User: The target is a pyridoxamine 5'-phosphate oxidase family protein from Tsukamurella, and the binder is a 90-residue minibinder.
Target sequence: MREEVKMLGSTDTKTLTSDQAWIQLAAENLGRLITSTEDGDVEIFPINYIRLSDVIMLRTESGTKLSTIATFPTVIFEVDHQDLENRSAWSVVVHATAHIVSNDWARRLASSCGLHPIAAPYGRDIVVLTPSSLSGRTFGTDRAQTGRPHPDDTSETDTKGQTLS
Starting binder sequence: MKVIEITIPKKDVERLAATFLIHPEKNDDISEDIFDLLALFIDPNNGGRSVLKSSGPPVRVRVTDDPSSDEIFEKIEKQLEKLLKKVKKK

This is the structural model for those sequences.
Amino acid sequence: MREEVKMLGSTDTKTLTSDQAWIQLAAENLGRLITSTEDGDVEIFPINYIRLSDVIMLRTESGTKLSTIATFPTVIFEVDHQDLENRSAWSVVVHATAHIVSNDWARRLASSCGLHPIAAPYGRDIVVLTPSSLSGRTFGTDRAQTGRPHPDDTSETDTKGQTLS
Amino acid sequence: MKVIEITIPKKDVERLAATFLIHPEKNDDISEDIFDLLALFIDPNNGGRSVLKSSGPPVRVRVTDDPSSDEIFEKIEKQLEKLLKKVKKK
């Protein structure tokens, strides 16, 4: 019986399946939206979100954020969580196209999901992220010491996972 | 008058809502009642049941945690489409 986790350098890192990444996204409500600006800079916005099926809904107060998204709709969205008790963490990075939805029913839907801005004034527009790719990882600092390769395993050595997302 | 009963997996409610958010061309044929239904059932405090008040027969909806599939989703879409054509306004 194989129970061991492959060694991944100094940090024990595993890739989440797409379904596992979506499960993690459904469990949180705060993420980071990464956008490009007109100056070629990158901006990061902490923002509340709700997972809805295969899309992510955001609500924002800022006309400047909305203008930026409308001009540069290719965005990155990131969510992470640390479990200090179990000394583990996960992260999910989403590459997506954003579009603004101004319909009254989209606002009602978001409110029914409990999607509210963190800060006042309250945002009136909904931004929907349609993912083109989604990657997730889990990692723990102490698990690397217990996740050594199986002693009698003669298969290839896996060196993937040396880079953390 | 009869009560129309619909049982929908929660994943299908969410899939319908996401579809209408990302496909605005489909919104022209959808009654406001179906959008209100979707918003109501996504609310985690709803308890998974509601009676939809409309101009037609009352609709009792139960949302479940049952698994879904593309086949199940398509059947639910067709059921809702038939219901909405009978009572559709605008």
Every structure and effect we discuss is computed, the effects from interface scores, and none has been tested by experiment. Start with A17D+A18S+L40E: would it hurt how this binder sticks to the target?

Expert: Yes, it's predicted to hurt, and by a wide margin, so the starting design stays the parent. A17 and A18 sit on the binder's first helix, A17 against the target's L109 and A18 against the target's L52. L40, on the third helix, has no lasting contact with the target. The variant can't be placed reliably, so there are no new contacts to read. Setting a charged aspartate where a small alanine met an oily leucine is a likely part of the trouble, but the three replacements came together and none can be singled out.

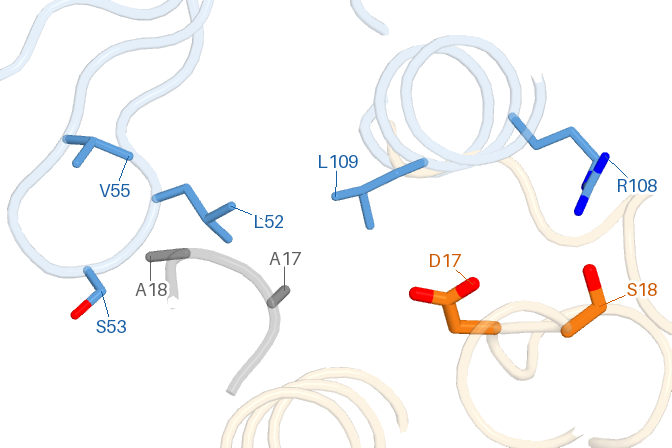
A17D and A18S on the binder, with the old side chains in gray, the new ones in orange, and the target's L52, S53, V55, R108 and L109 in blue. Only one of the repeated predictions is pictured each time, with dashes for its possible hydrogen bonds; the description keeps to bonds found in a majority of the models.

User: Next, on the same parent, F20I+L38W+P44M. Does the binder now bind the target more or less avidly?

Expert: Less avidly, it seems, and the predicted drop is large, so the parent is unchanged. F20, on the first helix, lies against the target's W105. L38, on the third helix, has no lasting target contact, and P44, in the loop after it, only grazes the target's S112. Again the model gives no dependable placement for the variant. Losing an aromatic partner for W105 may matter, since isoleucine is greasy but has no ring. The round can't separate that from the other two replacements.

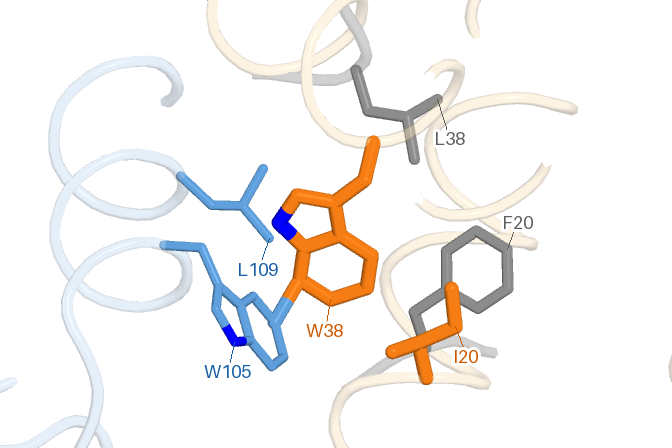
F20I and L38W on the binder, shown with the target's W105 and L109.

User: Now a single replacement, N27I. Summarise its binding consequence for the target.

Expert: Reduced binding, by prediction; the parent keeps N27. This residue is on the binder's second helix, where the asparagine rests against the target's W105. As isoleucine, it no longer holds a lasting contact there. Two contacts on the third helix go as well: the salt bridge from the binder's E32 to the target's R108, and A39's contact with the target's L109. The isoleucine probably doesn't settle against the tryptophan in this parent, though the contacts don't show why.

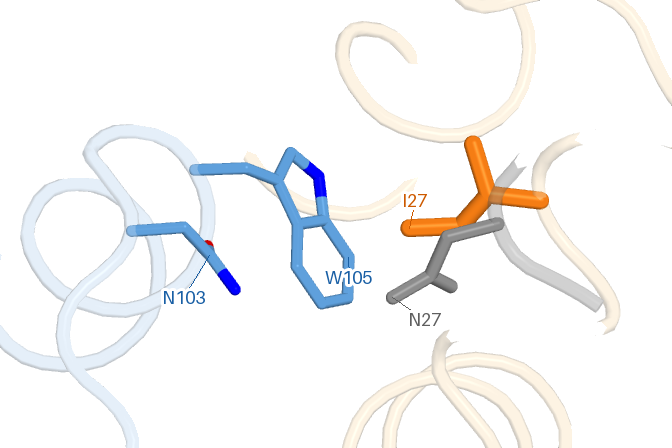
N27I on the binder, shown with the target's N103 and W105.

User: Take F20I+L21V+F35A on that parent. Does binding rise?

Expert: No, it's predicted to fall, and far. The parent stands. F20 on the first helix and F35 on the third both lie against the target's W105, while L21 reaches the target's M57, W105, A106, L109 and V128. All three side chains become smaller, and the variant has no trustworthy placement. A likely reading is that too much greasy surface is removed at once, with no way to divide the loss among the three.

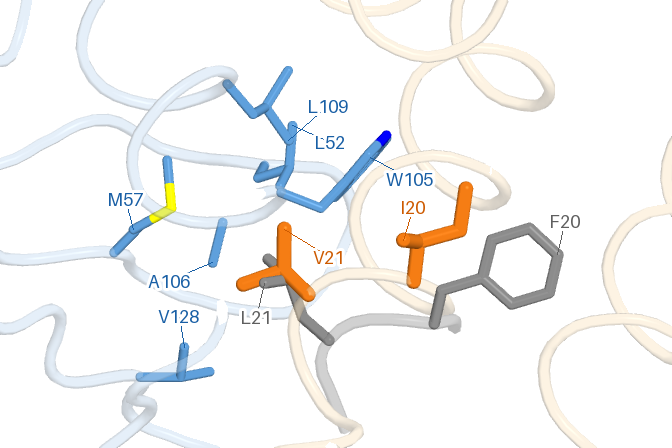
F20I and L21V on the binder, shown with the target's L52, M57, W105, A106, L109 and V128.

User: What about I22K+F35Q+G56D? Is the binder more or less avid for the target?

Expert: More avid, it seems, so I22K, F35Q and G56D all carry forward into a new parent. I22, on the first helix, used to sit against the target's V128. K22 instead forms a salt bridge with the target's D54 and lies along the target's V55 and T130. Q35 keeps the contact with the target's W105, and D56, in a loop, touches the target no more than G56 did. The backbone of L21 gains a hydrogen bond to the target's H99, while A18 loses the target's L52 and E32 loses its salt bridge with R108. The new pairing of opposite charges at D54 is the likeliest gain, but the round doesn't isolate it.

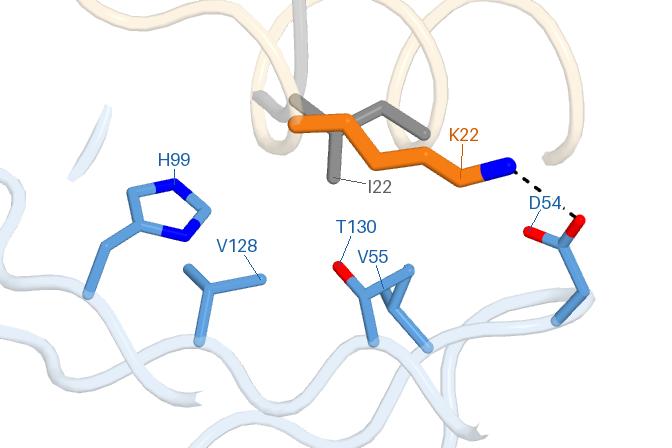
I22K on the binder, shown with the target's D54, V55, H99, V128 and T130.

User: On this new parent, would E14S hurt how the binder sticks to the target?

Expert: Yes, it's predicted to hurt, so E14 stays. It sits near the start of the first helix, with its side chain lying against the target's L52. S14 makes only slight contact with the target's L52 and S53. Serine is much shorter than glutamate, so it probably covers less of that leucine. This was the only replacement, so the predicted loss belongs to it.

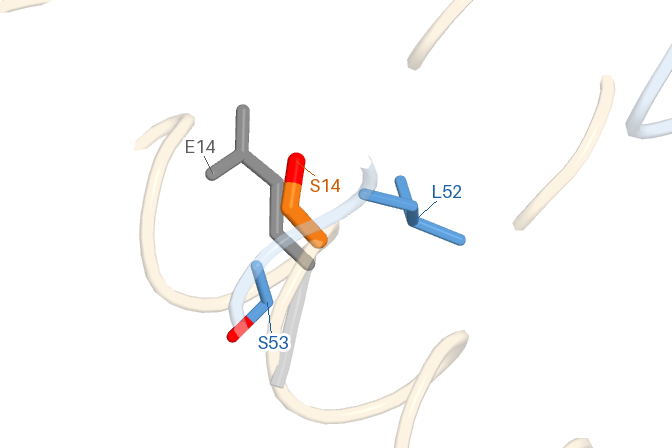
E14S on the binder, shown with the target's L52 and S53.

User: Try A17F+A18M+F41Y. Does binding rise?

Expert: No, it's predicted to fall sharply, and the parent is kept. In this parent A17 lightly meets the target's L52, W105 and L109, A18 sits against the target's V55, and F41, on the third helix, lies on the target's L52. The variant can't be placed with any confidence. Phenylalanine and methionine are far bulkier than alanine, so crowding along the first helix is a reasonable suspicion. F41Y came along too, and its share is unknown.

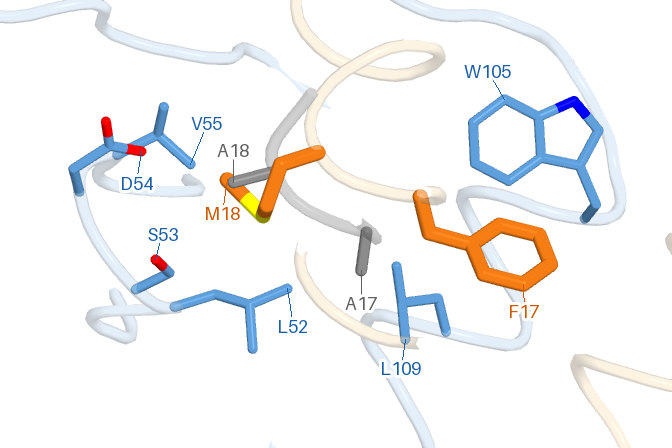
A17F and A18M on the binder, shown with the target's L52, S53, D54, V55, W105 and L109.

User: Summarise what L21T does to binding, with the parent otherwise intact.

Expert: Reduced binding, by prediction, so L21 remains. The leucine touches the target's M57, W105, L109 and V128. T21 keeps W105 and V128 but loses M57 and L109. The hydrogen bond to the target's H99 survives, as it comes from the binder's backbone rather than the side chain. Nearby, A18 picks up the target's L52 and N27 lets go of W105. Threonine is smaller and more polar, which probably suits this greasy pocket less well.

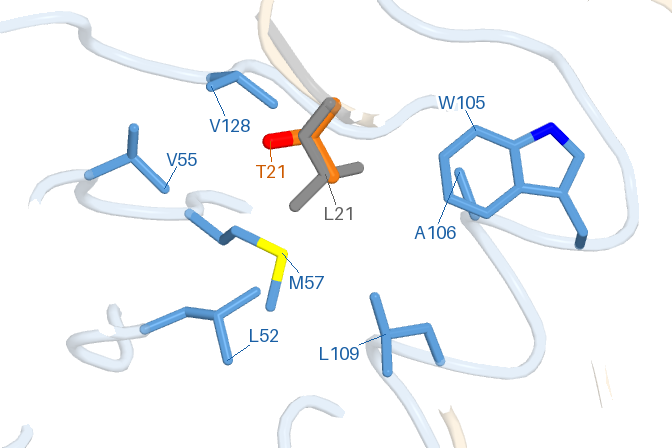
L21T on the binder, shown with the target's L52, V55, M57, W105, A106, L109 and V128.

User: N27I again, this time on the parent that has K22, Q35 and D56. Does binding rise?

Expert: Yes, it's predicted to rise, and I27 joins the parent. Here the isoleucine stays against the target's W105, as N27 did, and the backbone of Q35 gains a hydrogen bond to that same W105. In the starting design this replacement lost its hold on the tryptophan and was predicted to weaken binding. The surroundings therefore seem to decide its value, though the contacts don't reveal which of the three earlier changes matters.

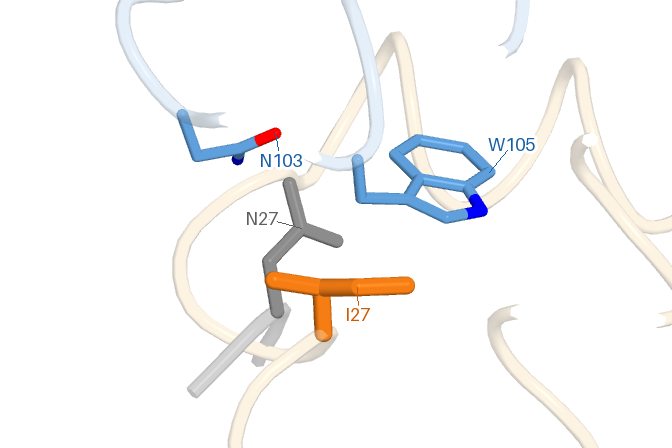
N27I on the binder, with the old binder laid onto the new pose and the target's N103 and W105 shown.

User: With I27 in place, would A18Y+K22T+I27F hurt how the binder sticks to the target?

Expert: Yes, and badly, according to the prediction. The parent holds. A18 sits against the target's V55, K22 pairs with the target's D54 and also touches V55, and I27 meets the target's W105. No reliable placement comes out for the variant. Threonine has no charge to offer D54, so losing that salt bridge is a plausible cost. The larger rings at 18 and 27 may contribute, and the round can't apportion the blame.

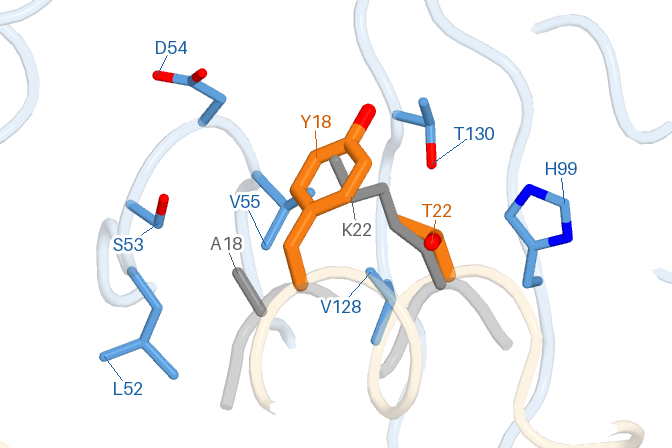
A18Y and K22T on the binder, shown with the target's L52, S53, D54, V55, H99, V128 and T130.

User: Summarise the binding consequence of F20V+A39G+I42W.

Expert: Strongly reduced binding, by prediction, and none of the three is kept. V20 still touches the target's W105. On the third helix, A39 had met the target's R108 and L109, with a backbone hydrogen bond to the target's S112; G39 only brushes W105. I42 had grazed C113, whereas W42 now covers the target's R108, L109 and S112 and makes a backbone hydrogen bond to S112. The salt bridge from the binder's D36 to R108 is gone. The big tryptophan may win its contacts by displacing others, but that is a guess about a combined change.

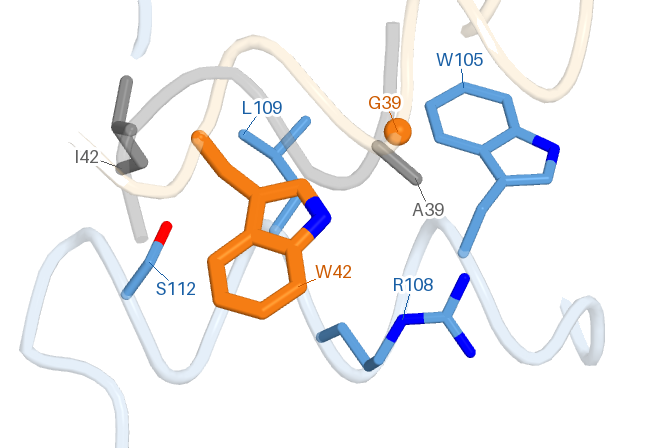
A39G and I42W on the binder, with the old binder laid onto the new pose and the target's W105, R108, L109 and S112 shown.

User: Just L38V now. More or less avid?

Expert: Less avid, it seems, so L38 stays. In the current parent this third-helix leucine lies against the target's W105. V38 touches W105 too, and I42 even gains the target's L109. Valine is the smaller side chain, so it probably fills less space beside the tryptophan. The list of contacts alone wouldn't have revealed the loss.

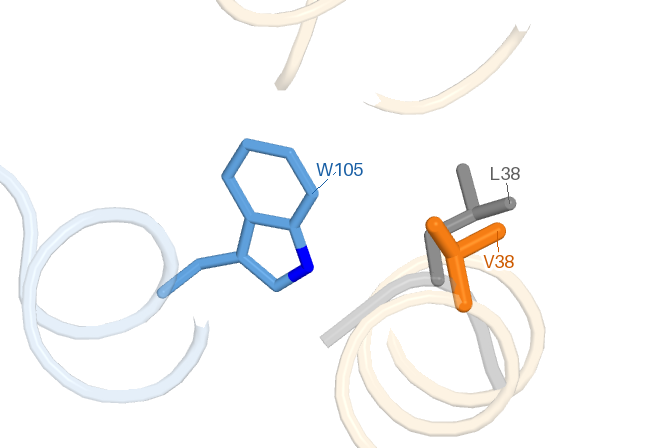
L38V on the binder, shown with the target's W105.

User: Would A39V+I42V+N46R hurt how the binder sticks to the target?

Expert: No, it should help, actually, and all three enter the parent. V39 keeps what A39 had: the target's R108 and L109, plus the backbone hydrogen bond to S112. V42 goes from I42's glancing touch on C113 to firm contact with the target's L52, L109 and C113. P44 also gains C113, while R46, in the loop, stays clear of the target as N46 did. The compact, greasy valine at 42 probably suits this patch, though the prediction credits the trio as a whole.

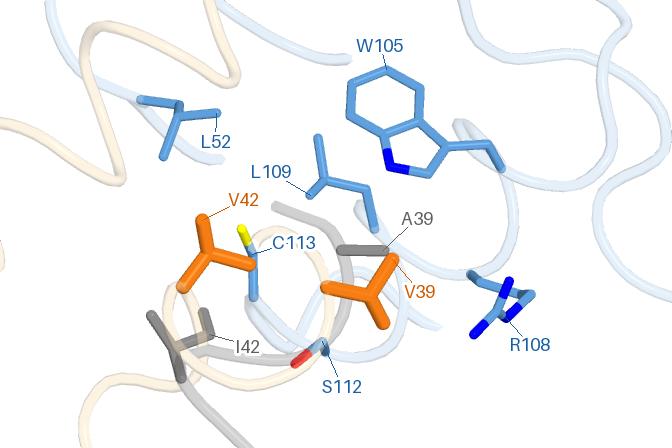
A39V and I42V on the binder, shown with the target's L52, W105, R108, L109, S112 and C113.

User: On that parent, does D36E+D43K+K75Q make binding rise?

Expert: No, it's predicted to stay about flat, so the parent is left as it is. E36, on the third helix, keeps D36's salt bridge with the target's R108. K43, in the loop, grazes the target's S112 just as D43 did, and residue 75, on the fourth helix, doesn't touch the target in either form. Glutamate carries the same negative charge as aspartate, which fits the lack of change.

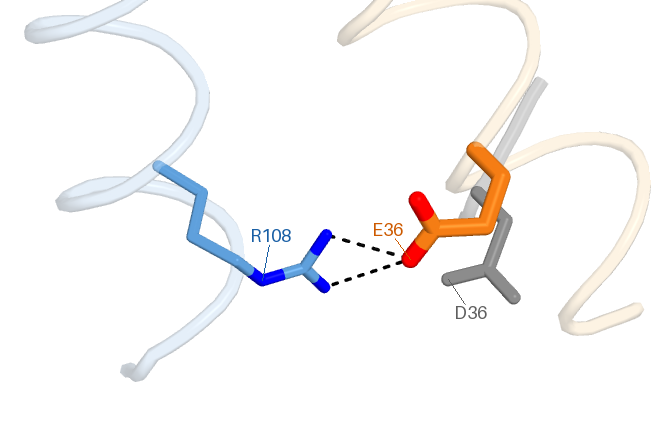
D36E on the binder, shown with the target's R108.

User: Summarise the binding consequence of L37Q+D43K+G48R.

Expert: Strongly reduced binding, by prediction, and the parent is retained. Neither L37 nor Q37 touches the target, K43 loses the slight contact with the target's S112, and R48 gains only a slight one with the target's A27. Elsewhere, A17 loses the target's L109, P24 loses H99 and V42 loses C113. Polar Q37 may disturb the binder's own packing, but the contacts don't settle the cause. D43K also appeared in the flat round before this one, which makes it a less obvious suspect without clearing it.

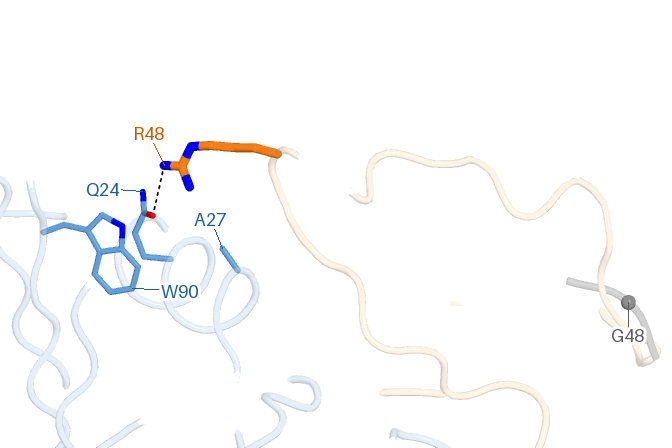
G48R on the binder, with the old binder laid onto the new pose and the target's Q24, A27 and W90 shown.

User: Which design is best overall?

Expert: The parent carrying I22K, F35Q, G56D, N27I, A39V, I42V and N46R, which is predicted to bind far better than the starting design.
Final binder sequence: MKVIEITIPKKDVERLAATFLKHPEKIDDISEDIQDLLVLFVDPNRGGRSVLKSSDPPVRVRVTDDPSSDEIFEKIEKQLEKLLKKVKKK

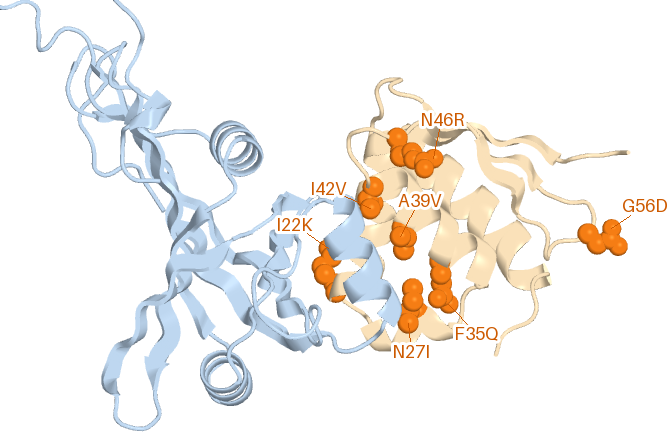
The whole final complex, with the target in pale blue, the binder in pale orange, and the side chains that differ from the start as orange spheres.

User: So what does this target want from a binder?

Expert: The predictions favor a mostly greasy face with a few well-placed charges. The target's W105 is the hub, met by the binder's F20, L21, I27, Q35 and L38. Leucine is favored at 21 and 38, where threonine and valine, respectively, were predicted to be worse on their own. F20 looks worth keeping, since every round that replaced it did much worse, but always alongside other changes. Position 35 tolerates glutamine, and isoleucine at 27 helps only in the later parent.

Around that hub, the predictions favor a lysine at 22 to pair with the target's D54, and an acid at 36 for R108, where aspartate and glutamate look interchangeable. At 14, glutamate's longer chain is preferred to serine over the target's L52. Valines at 39 and 42 seem to suit the patch around L109 and C113, though they were only tried together.

What to avoid is less certain, because the heaviest predicted losses all came from combined changes. Those included a charge or bulk at 17, serine or larger side chains at 18, glycine at 39 and tryptophan at 42. Small alanines at 17 and 18 are the safer choice. Two habits follow: retest a replacement when its surroundings change, as N27I shows, and don't judge by contacts alone, since L38V kept its contact with W105 and was still predicted to bind less well.